Nanobody recognition of a halobacterial PIN-domain protein

The target was a putative nucleic acid-binding protein from Halobacteria that contains a PIN domain.

Target sequence: MTDSTVDFHPLFVDTGPLYARFDSADRHHDRTVSVLSRIREGSLRYRPLYTSRYVLGELTRLLLYNIGHTAASTALSTIRNSDLFVVLSDEQRSFQAACETFARYDDQAISLVDHLSAALAETHDIDHVFSFDCDFDTLGYVRVPDAHS

Starting nanobody, numbered sequentially along its chain: QVQLQESGGGLVQAGGSLRLSCAASGRTGPFPLMGWYRQAPGKEREFVATIKLYGTTNYADSVKGRFTISRDNAKNTVYLQMNSLKPEDTAVYYCAAADRPTGPEGSRSPEAMDYWGQGTQVTVSS

A model of the two together, with the target as the first chain:
């Protein structure tokens, strides 16, 4: 018995790829569009796609500053209305753990938002992250896209 | 190079307590997964407890409610507080760590772990 949903992995999607998706001038735009297209088709076996309210806040701020309000508003609406994405709620335990780890992990320049993403991923048993930021390698995640697949 | 150094083992009477420590070094940043395994004479190494970077824990059924795993990321150290010890807890206890939050069979399998300490003996007399 073969089920096409068997062996899908959840994926956490970071600010970088989301920004690159909505800014056609971004150096990662084409790669991001390709990865998302392969996920949508099912040839890259990731489902569901998770992100967080913190990532959306960061994303819309960057789009507003670099492009304009229409771009930021469109990105927010697209993600919130997408069947592909699940936007994770704030979780008090994950927030507290991220803040404590940020404070104690003082030998690395890992942002609080990245710690929040990692703490949410840990709680939701997500071990793959779509990001162009090597910080997620340091935190032990499998980064997508890898250089080759 | 990654190094794990256990301490805190020893001889204790049944019903007693011990606290194991494991200091880790040689990784850029703290380990995403750390844990404790044990091996009694003539037996296979078995899962005791794991803890992830942000505090998610997992315990073997045989130790739930008696053992508590914790970590101090600033000291790169993991602890195992062992209470209400029983003779069947007698084993060499190994600290372990991994570069990923889960391995091929999740956090319970010894194959999920990338690095191992030398072990510390815990002996519980009746």
């Amino acid at each position: 018995m073969t089920d096409s949903t068997v062996d899908f992995h959840p994926l956490f999607v970071d600010t970088g790829p989301l920004y690159a998706r909505f800014d056609s001038a971004d150096r990662h735009h084409d790669r991001t569009v390709s990865v998302l297209s392969r996920i949508r088709e099912g040839s890259l076996r990731y489902r569901p796609l998770y992100t967080s309210r913190y990532v959306l806040g960061e994303l819309t701020r960057l789009l507003l500053y670099n492009i304009g309000h229409t771009a930021a508003s469109t990105a927010l609406s697209t993600i919130r209305n997408s069947d592909l994405f699940v936007v994770l709620s704030d979780e008090q335990r994950s927030f507290q753990a991220a803040c404590e780890t940020f404070a104690r992990y003082d030998d690395q320049a890992i942002s609080l938002v990245d710690h929040l993403s990692a703490a949410l991923a840990e709680t939701h048993d997500i071990d793959h992250v779509f990001s162009f930021d090597c910080d997620f390698d340091t935190l032990g995640y499998v980064r997508v896209p890898d250089a080759h697949s | 190079q990654v190094q794990l150094q256990e301490s805190g083992g020893g001889l204790v009477q049944a019903g007693g307590s011990l606290r194991l420590s494991c200091a880790a070094s040689g990784r850029t940043g703290p380990f995403p997964l750390m844990g404790w395994y044990r091996q009694a004479p003539g037996k296979e190494r078995e899962f005791v407890a794991t803890i992830k970077l942000y505090g998610t824990t997992n315990y073997a059924d045989s130790v739930k409610g008696r053992f508590t795993i914790s970590r101090d990321n600033a000291k790169n150290t993991v602890y195992l507080q062992m209470n209400s010890l029983k003779p069947e807890d007698t084993a060499v206890y190994y600290c372990a760590a991994a570069d990923r939050p889960t391995g091929p069979e999740g956090s319970r399998s010894p194959e999920a772990m990338d690095y191992w300490g030398q072990g510390t003996q815990v002996t519980v007399s009746s």

Every structure and every verdict on binding came from prediction rather than measurement.

The starting nanobody served as the template, the best design so far, and first received K52->E/Y54->W in CDR2. Binder K52 had rested against target E122 and formed a salt bridge with D125. Binder Y54 had nestled among the target's helical residues A97, A98, T101, H115, A118, A119 and E122, hydrogen-bonding to H115 and, through its backbone, to E122. The variant ranked far worse and could not be placed reliably. Repulsion from target D125, crowding by the larger ring, or both may have been responsible.

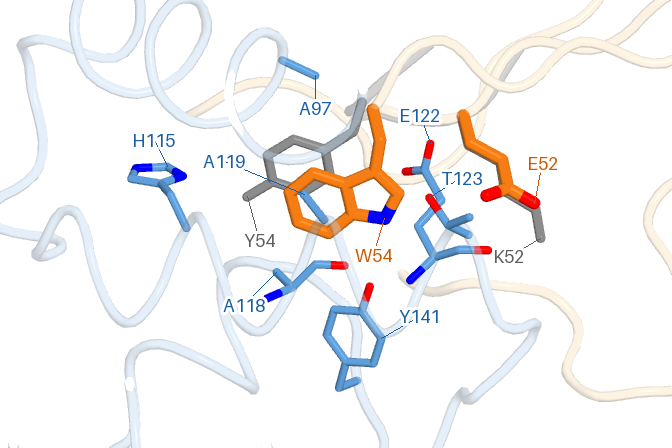
Y54->W/K52->E overlaid on the template's pose, with old side chains gray, new ones orange, and target residues including H115, E122 and Y141 blue. Each close-up shows one of several predicted models, with close polar atoms joined by dashes; the description keeps to bonds found in a majority of the models.

T28->W/Y54->H changed the same tyrosine along with a CDR1 threonine that grazed target Y105 and Q108. This pair scored far below the template, with no dependable pose. Histidine is smaller and more polar than tyrosine and may have filled the helical pocket poorly, although the tryptophan could also have contributed.

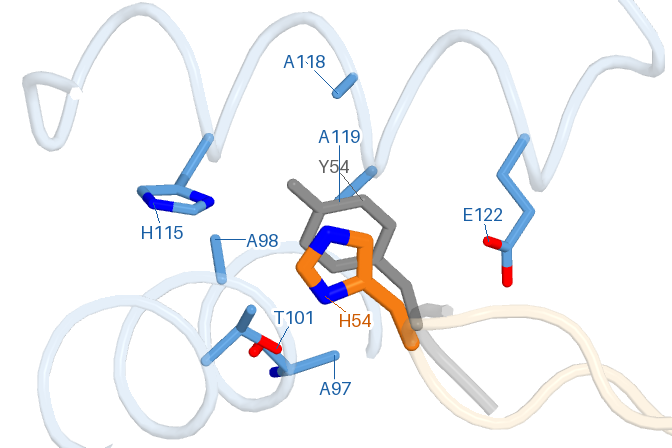
Y54->H overlaid on the template's pose near target A97, T101, H115 and E122.

In P32->T/R100->F, the CDR1 proline had leaned on target L139, while the CDR3 arginine had only brushed target G140 and V142. The result ranked far worse. Its binding position was uncertain, so no contacts explained the drop, though losing proline's rigidity might have loosened CDR1.

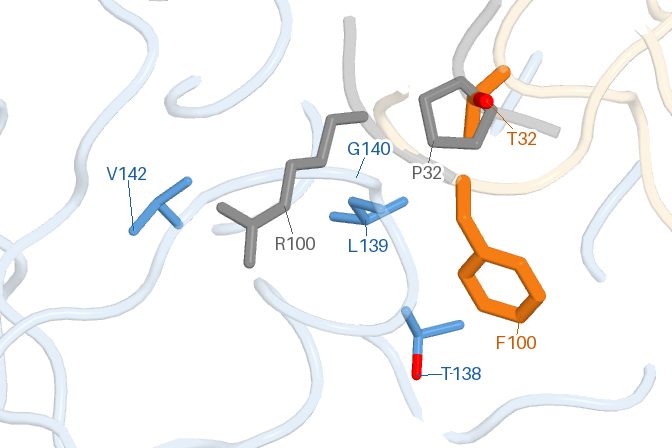
P32->T/R100->F beside target T138, L139, G140 and V142.

Y54->W/P101->H replaced the pocket tyrosine and a CDR3 proline that lay against target G140 and Y141. The variant fell far below the template and gave no trustworthy complex. Both edits enlarged residues already in contact with the target, so either could have spoiled the fit.

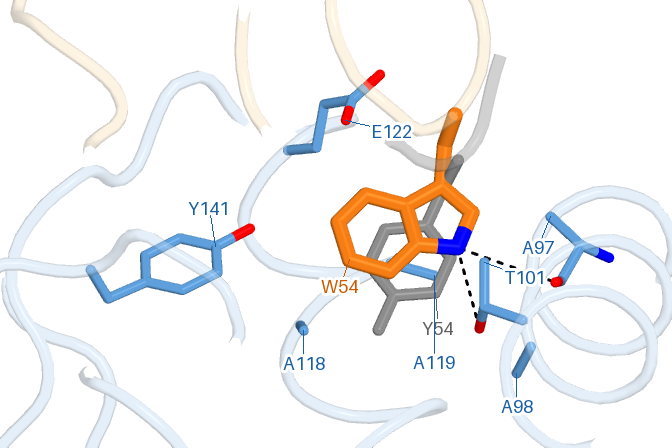
Y54->W among target A97, T101, A118, E122 and Y141.

P32->G/Y54->A removed the proline ring next to target L139 and trimmed the pocket side chain to a methyl group. It ranked far worse, and its pose was unresolved. An emptied pocket and a more flexible CDR1 were both plausible causes.

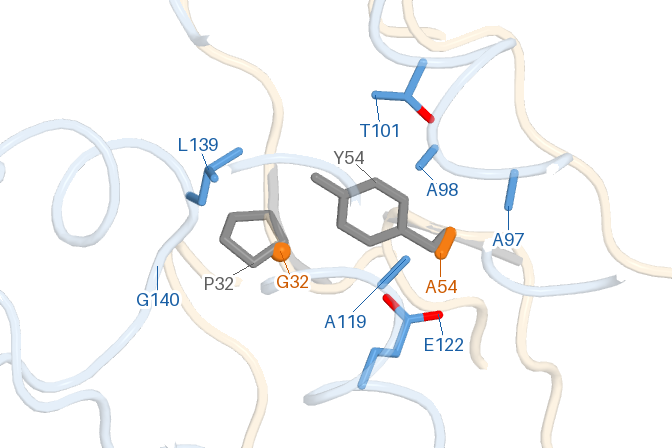
Y54->A/P32->G overlaid on the template's pose near target A97, T101, E122 and L139.

Y54->V, made alone, exchanged the ring that reached target H115 for a short, branched hydrocarbon. The variant scored far below the template and lacked a reliable pose. This isolated the importance of binder Y54 and suggested that the pocket needed its reach, ring or hydroxyl, beyond simple hydrophobicity.

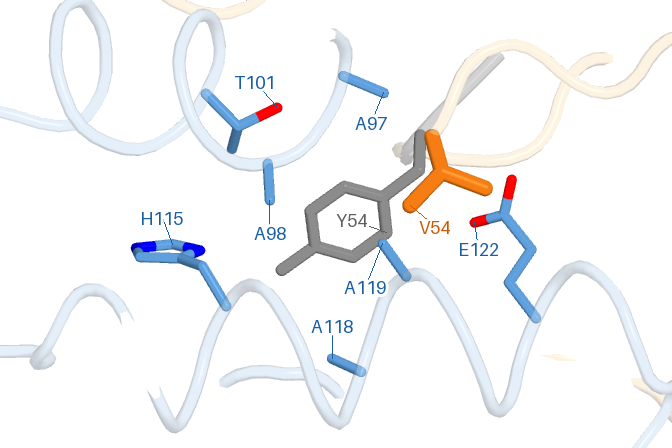
Y54->V overlaid on the template's pose near target A98, T101, H115 and A119.

P101->V/P104->L replaced two CDR3 prolines, the first touching target G140 and Y141 and the second making no lasting contact. This variant ranked better and became the template. Binder V101 kept both neighbours, added target D127 and formed a backbone-to-backbone hydrogen bond with G140, while the backbone of binder L104 bonded to target D125. Proline has no amide hydrogen to donate, so its replacement probably freed the loop to make such bonds, though neither edit was tested alone.

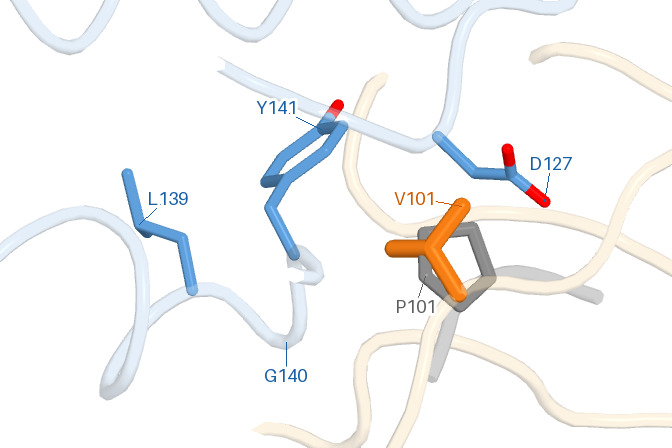
P101->V beside target D127, L139, G140 and Y141.

Next came T56->V/G103->S. In CDR2, T56 had contacted target E122 and hydrogen-bonded to it through both side chain and backbone. In CDR3, the G103 backbone had bonded to target D127. The pair scored above the template and was carried forward. Binder V56 retained the packing and backbone bond, S103 only skimmed target D125 and D127, and binder P32 lost a contact with target G140. These changes, mostly losses, did not explain the gain.

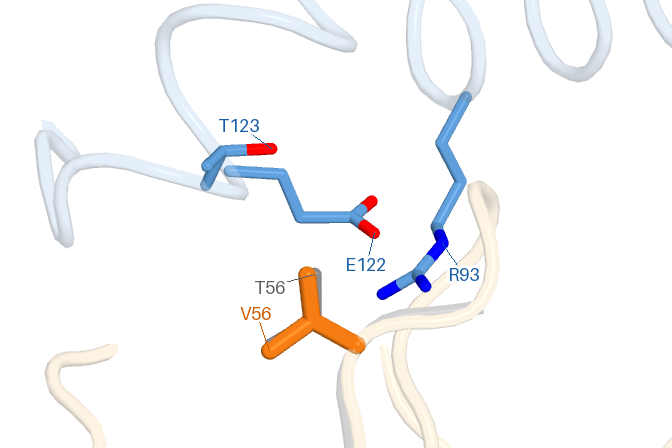
T56->V beside target R93, E122 and T123.

L53->M/R100->K altered a CDR2 leucine that touched target T101 and bonded through its backbone to E122. The CDR3 arginine by now lay against target G140 and bonded to the Y141 backbone. The variant ranked about level with the template, which was retained. Binder M53 preserved the leucine's contacts and reached target L139, whereas K100 kept only a faint contact with target G140. A gain may have offset a loss, or neither mattered much.

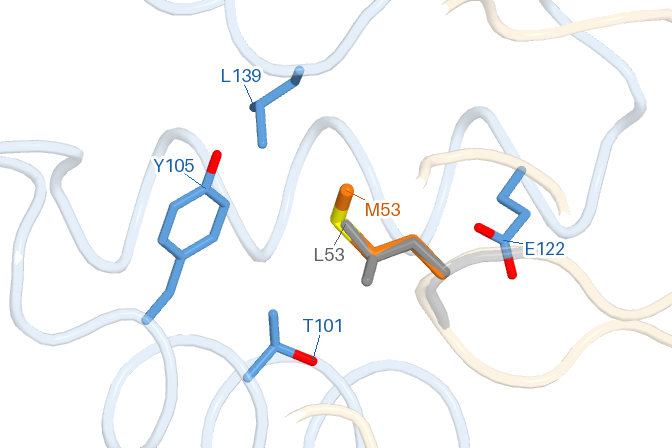
L53->M beside target T101, Y105, E122 and L139.

S103->T added a methyl group to the CDR3 serine at the fringe of target D125 and D127. The edit ranked better and joined the template. Binder T103 now sat against target D125. The branched side chain probably improved the local fit, and may also have steadied the loop while keeping a hydroxyl suited to acidic surroundings.

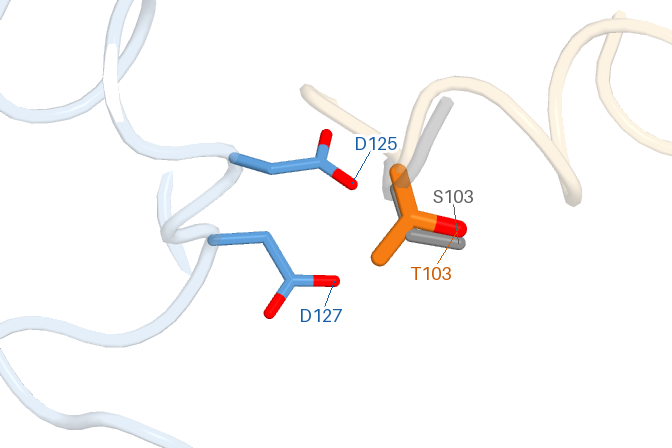
S103->T beside target D125 and D127.

T28->N/L53->F changed the CDR1 threonine, now in glancing contact with target D107 and Q108, and the leucine beside target T101 and E122. The variant scored below the template. Binder N28 had no persistent partner, and F53 made the same contacts as leucine. The cause was unclear, although the rigid ring may have fitted less comfortably.

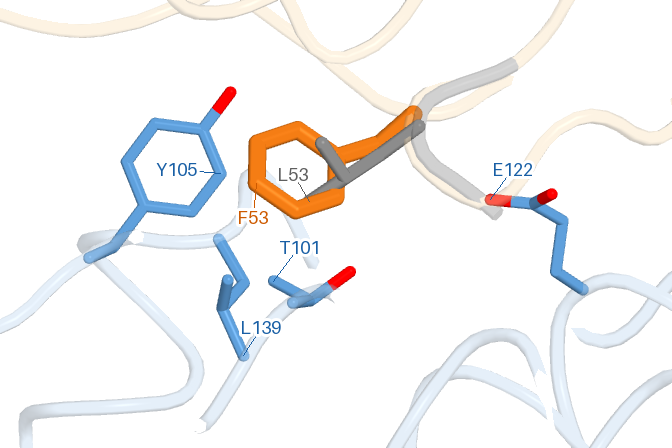
L53->F beside target T101, Y105, E122 and L139.

L53->V/G55->M shortened that leucine and replaced a CDR2 glycine whose backbone bonded to target E122. The combination ranked worse. Binder V53 kept its backbone bond but no longer reached target T101, and both M55 and V56 lacked backbone bonds to target E122, although binder P32 regained target G140. A side chain at position 55 may have distorted a turn that depended on glycine's flexibility.

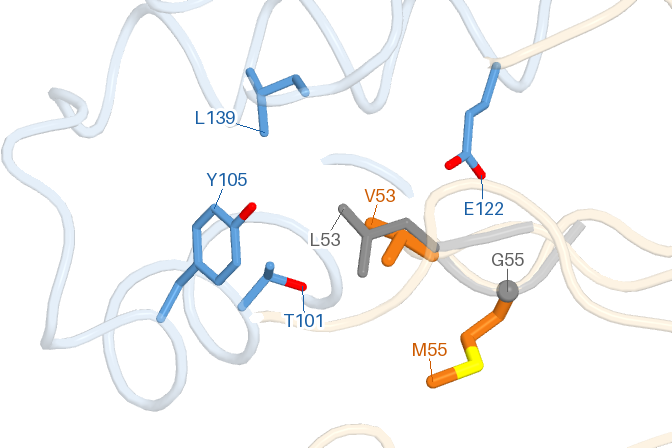
L53->V/G55->M beside target T101, Y105, E122 and L139.

Y54->W/V101->S changed the pocket tyrosine and the CDR3 valine lying on target D127, G140 and Y141. It scored far below the template. Binder W54 occupied the pocket, hydrogen-bonding to target T101 and reaching L139 and Y141, but lost A98 and H115. Binder S101 kept only the backbone bond to target G140. New contacts from binder P30 to target Y105 and from binder P32 to target G140 apparently could not make up for the altered pocket fit, the lost CDR3 packing, or both.

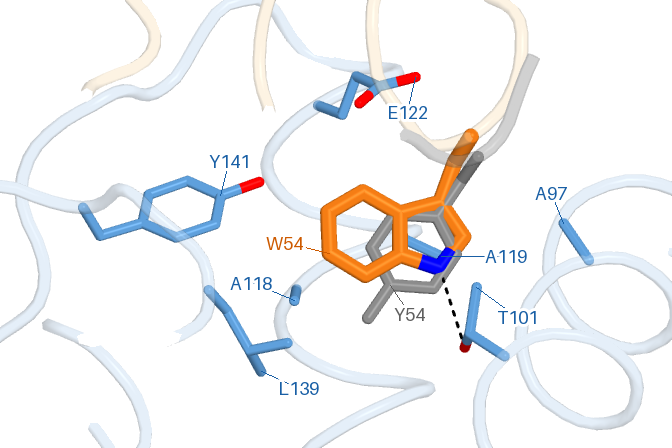
Y54->W among target A97, T101, E122, L139 and Y141.

T28->S/Y54->N put small polar residues in place of the threonine near target D107 and Q108 and the tyrosine bonded to target H115. The variant ranked far worse, and no credible pose emerged. Asparagine was probably too short and polar for the pocket, though the serine's effect was not separated.

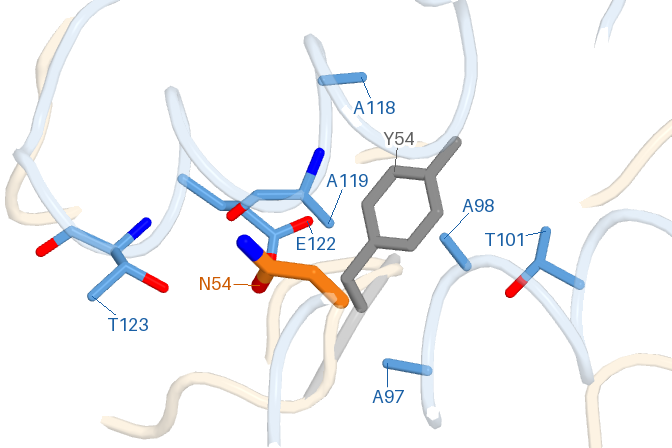
Y54->N overlaid on the template's pose near target A97, T101, A119 and E122.

G29->F/V101->T replaced a CDR1 glycine that scarcely met target Q108 and the valine on target D127, G140 and Y141. Scoring above the template, this variant took its place. Binder F29 spread across target Y105, Q108, I110, T138 and L139, while binder T101 kept the packing against target D127 and Y141 and the backbone bond to G140. Elsewhere, binder P32 gained target L139 and G140, and the framework A74 backbone bonded to target Y105. Binder L53 lost target T101, and binder G55 and V56 lost their backbone bonds to target E122. Covering a largely hydrophobic patch with a ring plausibly outweighed those losses, but the two edits' shares remained unknown.

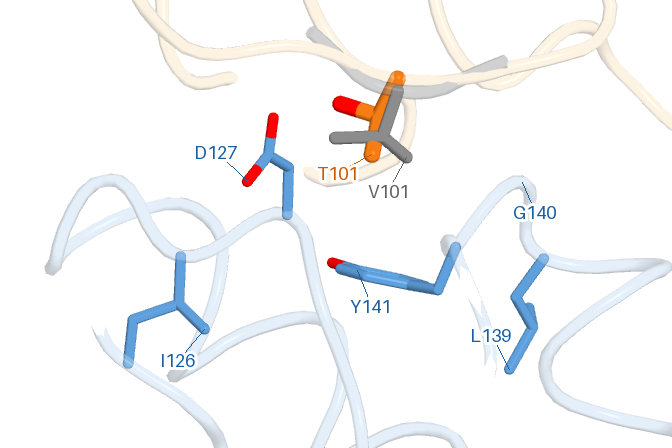
V101->T beside target I126, D127, L139, G140 and Y141.

That variant was the best overall. It carried G29->F/T56->V/P101->T/G103->T/P104->L, ranked far better than the starting nanobody and had a confidently predicted interface.

Final sequence: QVQLQESGGGLVQAGGSLRLSCAASGRTFPFPLMGWYRQAPGKEREFVATIKLYGVTNYADSVKGRFTISRDNAKNTVYLQMNSLKPEDTAVYYCAAADRTTTLEGSRSPEAMDYWGQGTQVTVSS

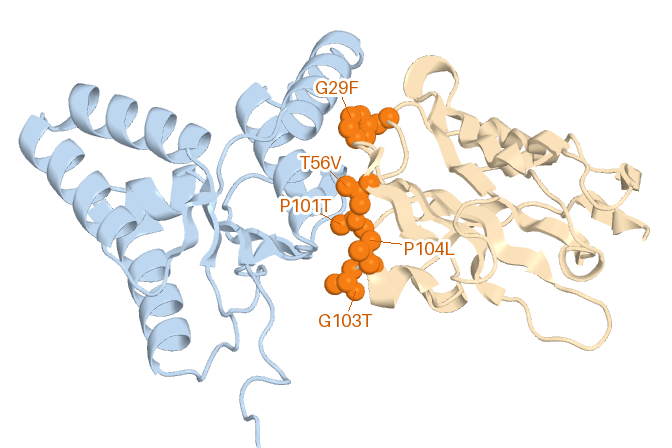
The whole final complex, with the target pale blue, the binder pale orange and side chains that differ from the start as orange spheres.

Above all, the predictions favored tyrosine at binder position 54, filling the target's alanine-rich pocket and bonding to H115. Every variant with tryptophan, histidine, alanine, valine or asparagine there ranked far worse. Around it, the best design kept a positive K52 opposite target D125, leucine at 53, glycine at 55 and a compact V56 against target E122 and T123. Methionine appeared tolerable at 53.

In CDR3, the predictions favored a branched valine or threonine at 101 with a backbone free to bond to target G140, along with T103 and L104 against target D125. In CDR1, they favored an aromatic F29 over the patch around target Y105, I110 and L139, with binder P30 and P32 retained. Edits to avoid, though each was judged only as part of a pair, included an acid at binder position 52, phenylalanine or valine at 53, methionine at 55, histidine or serine at 101, and removal of P32.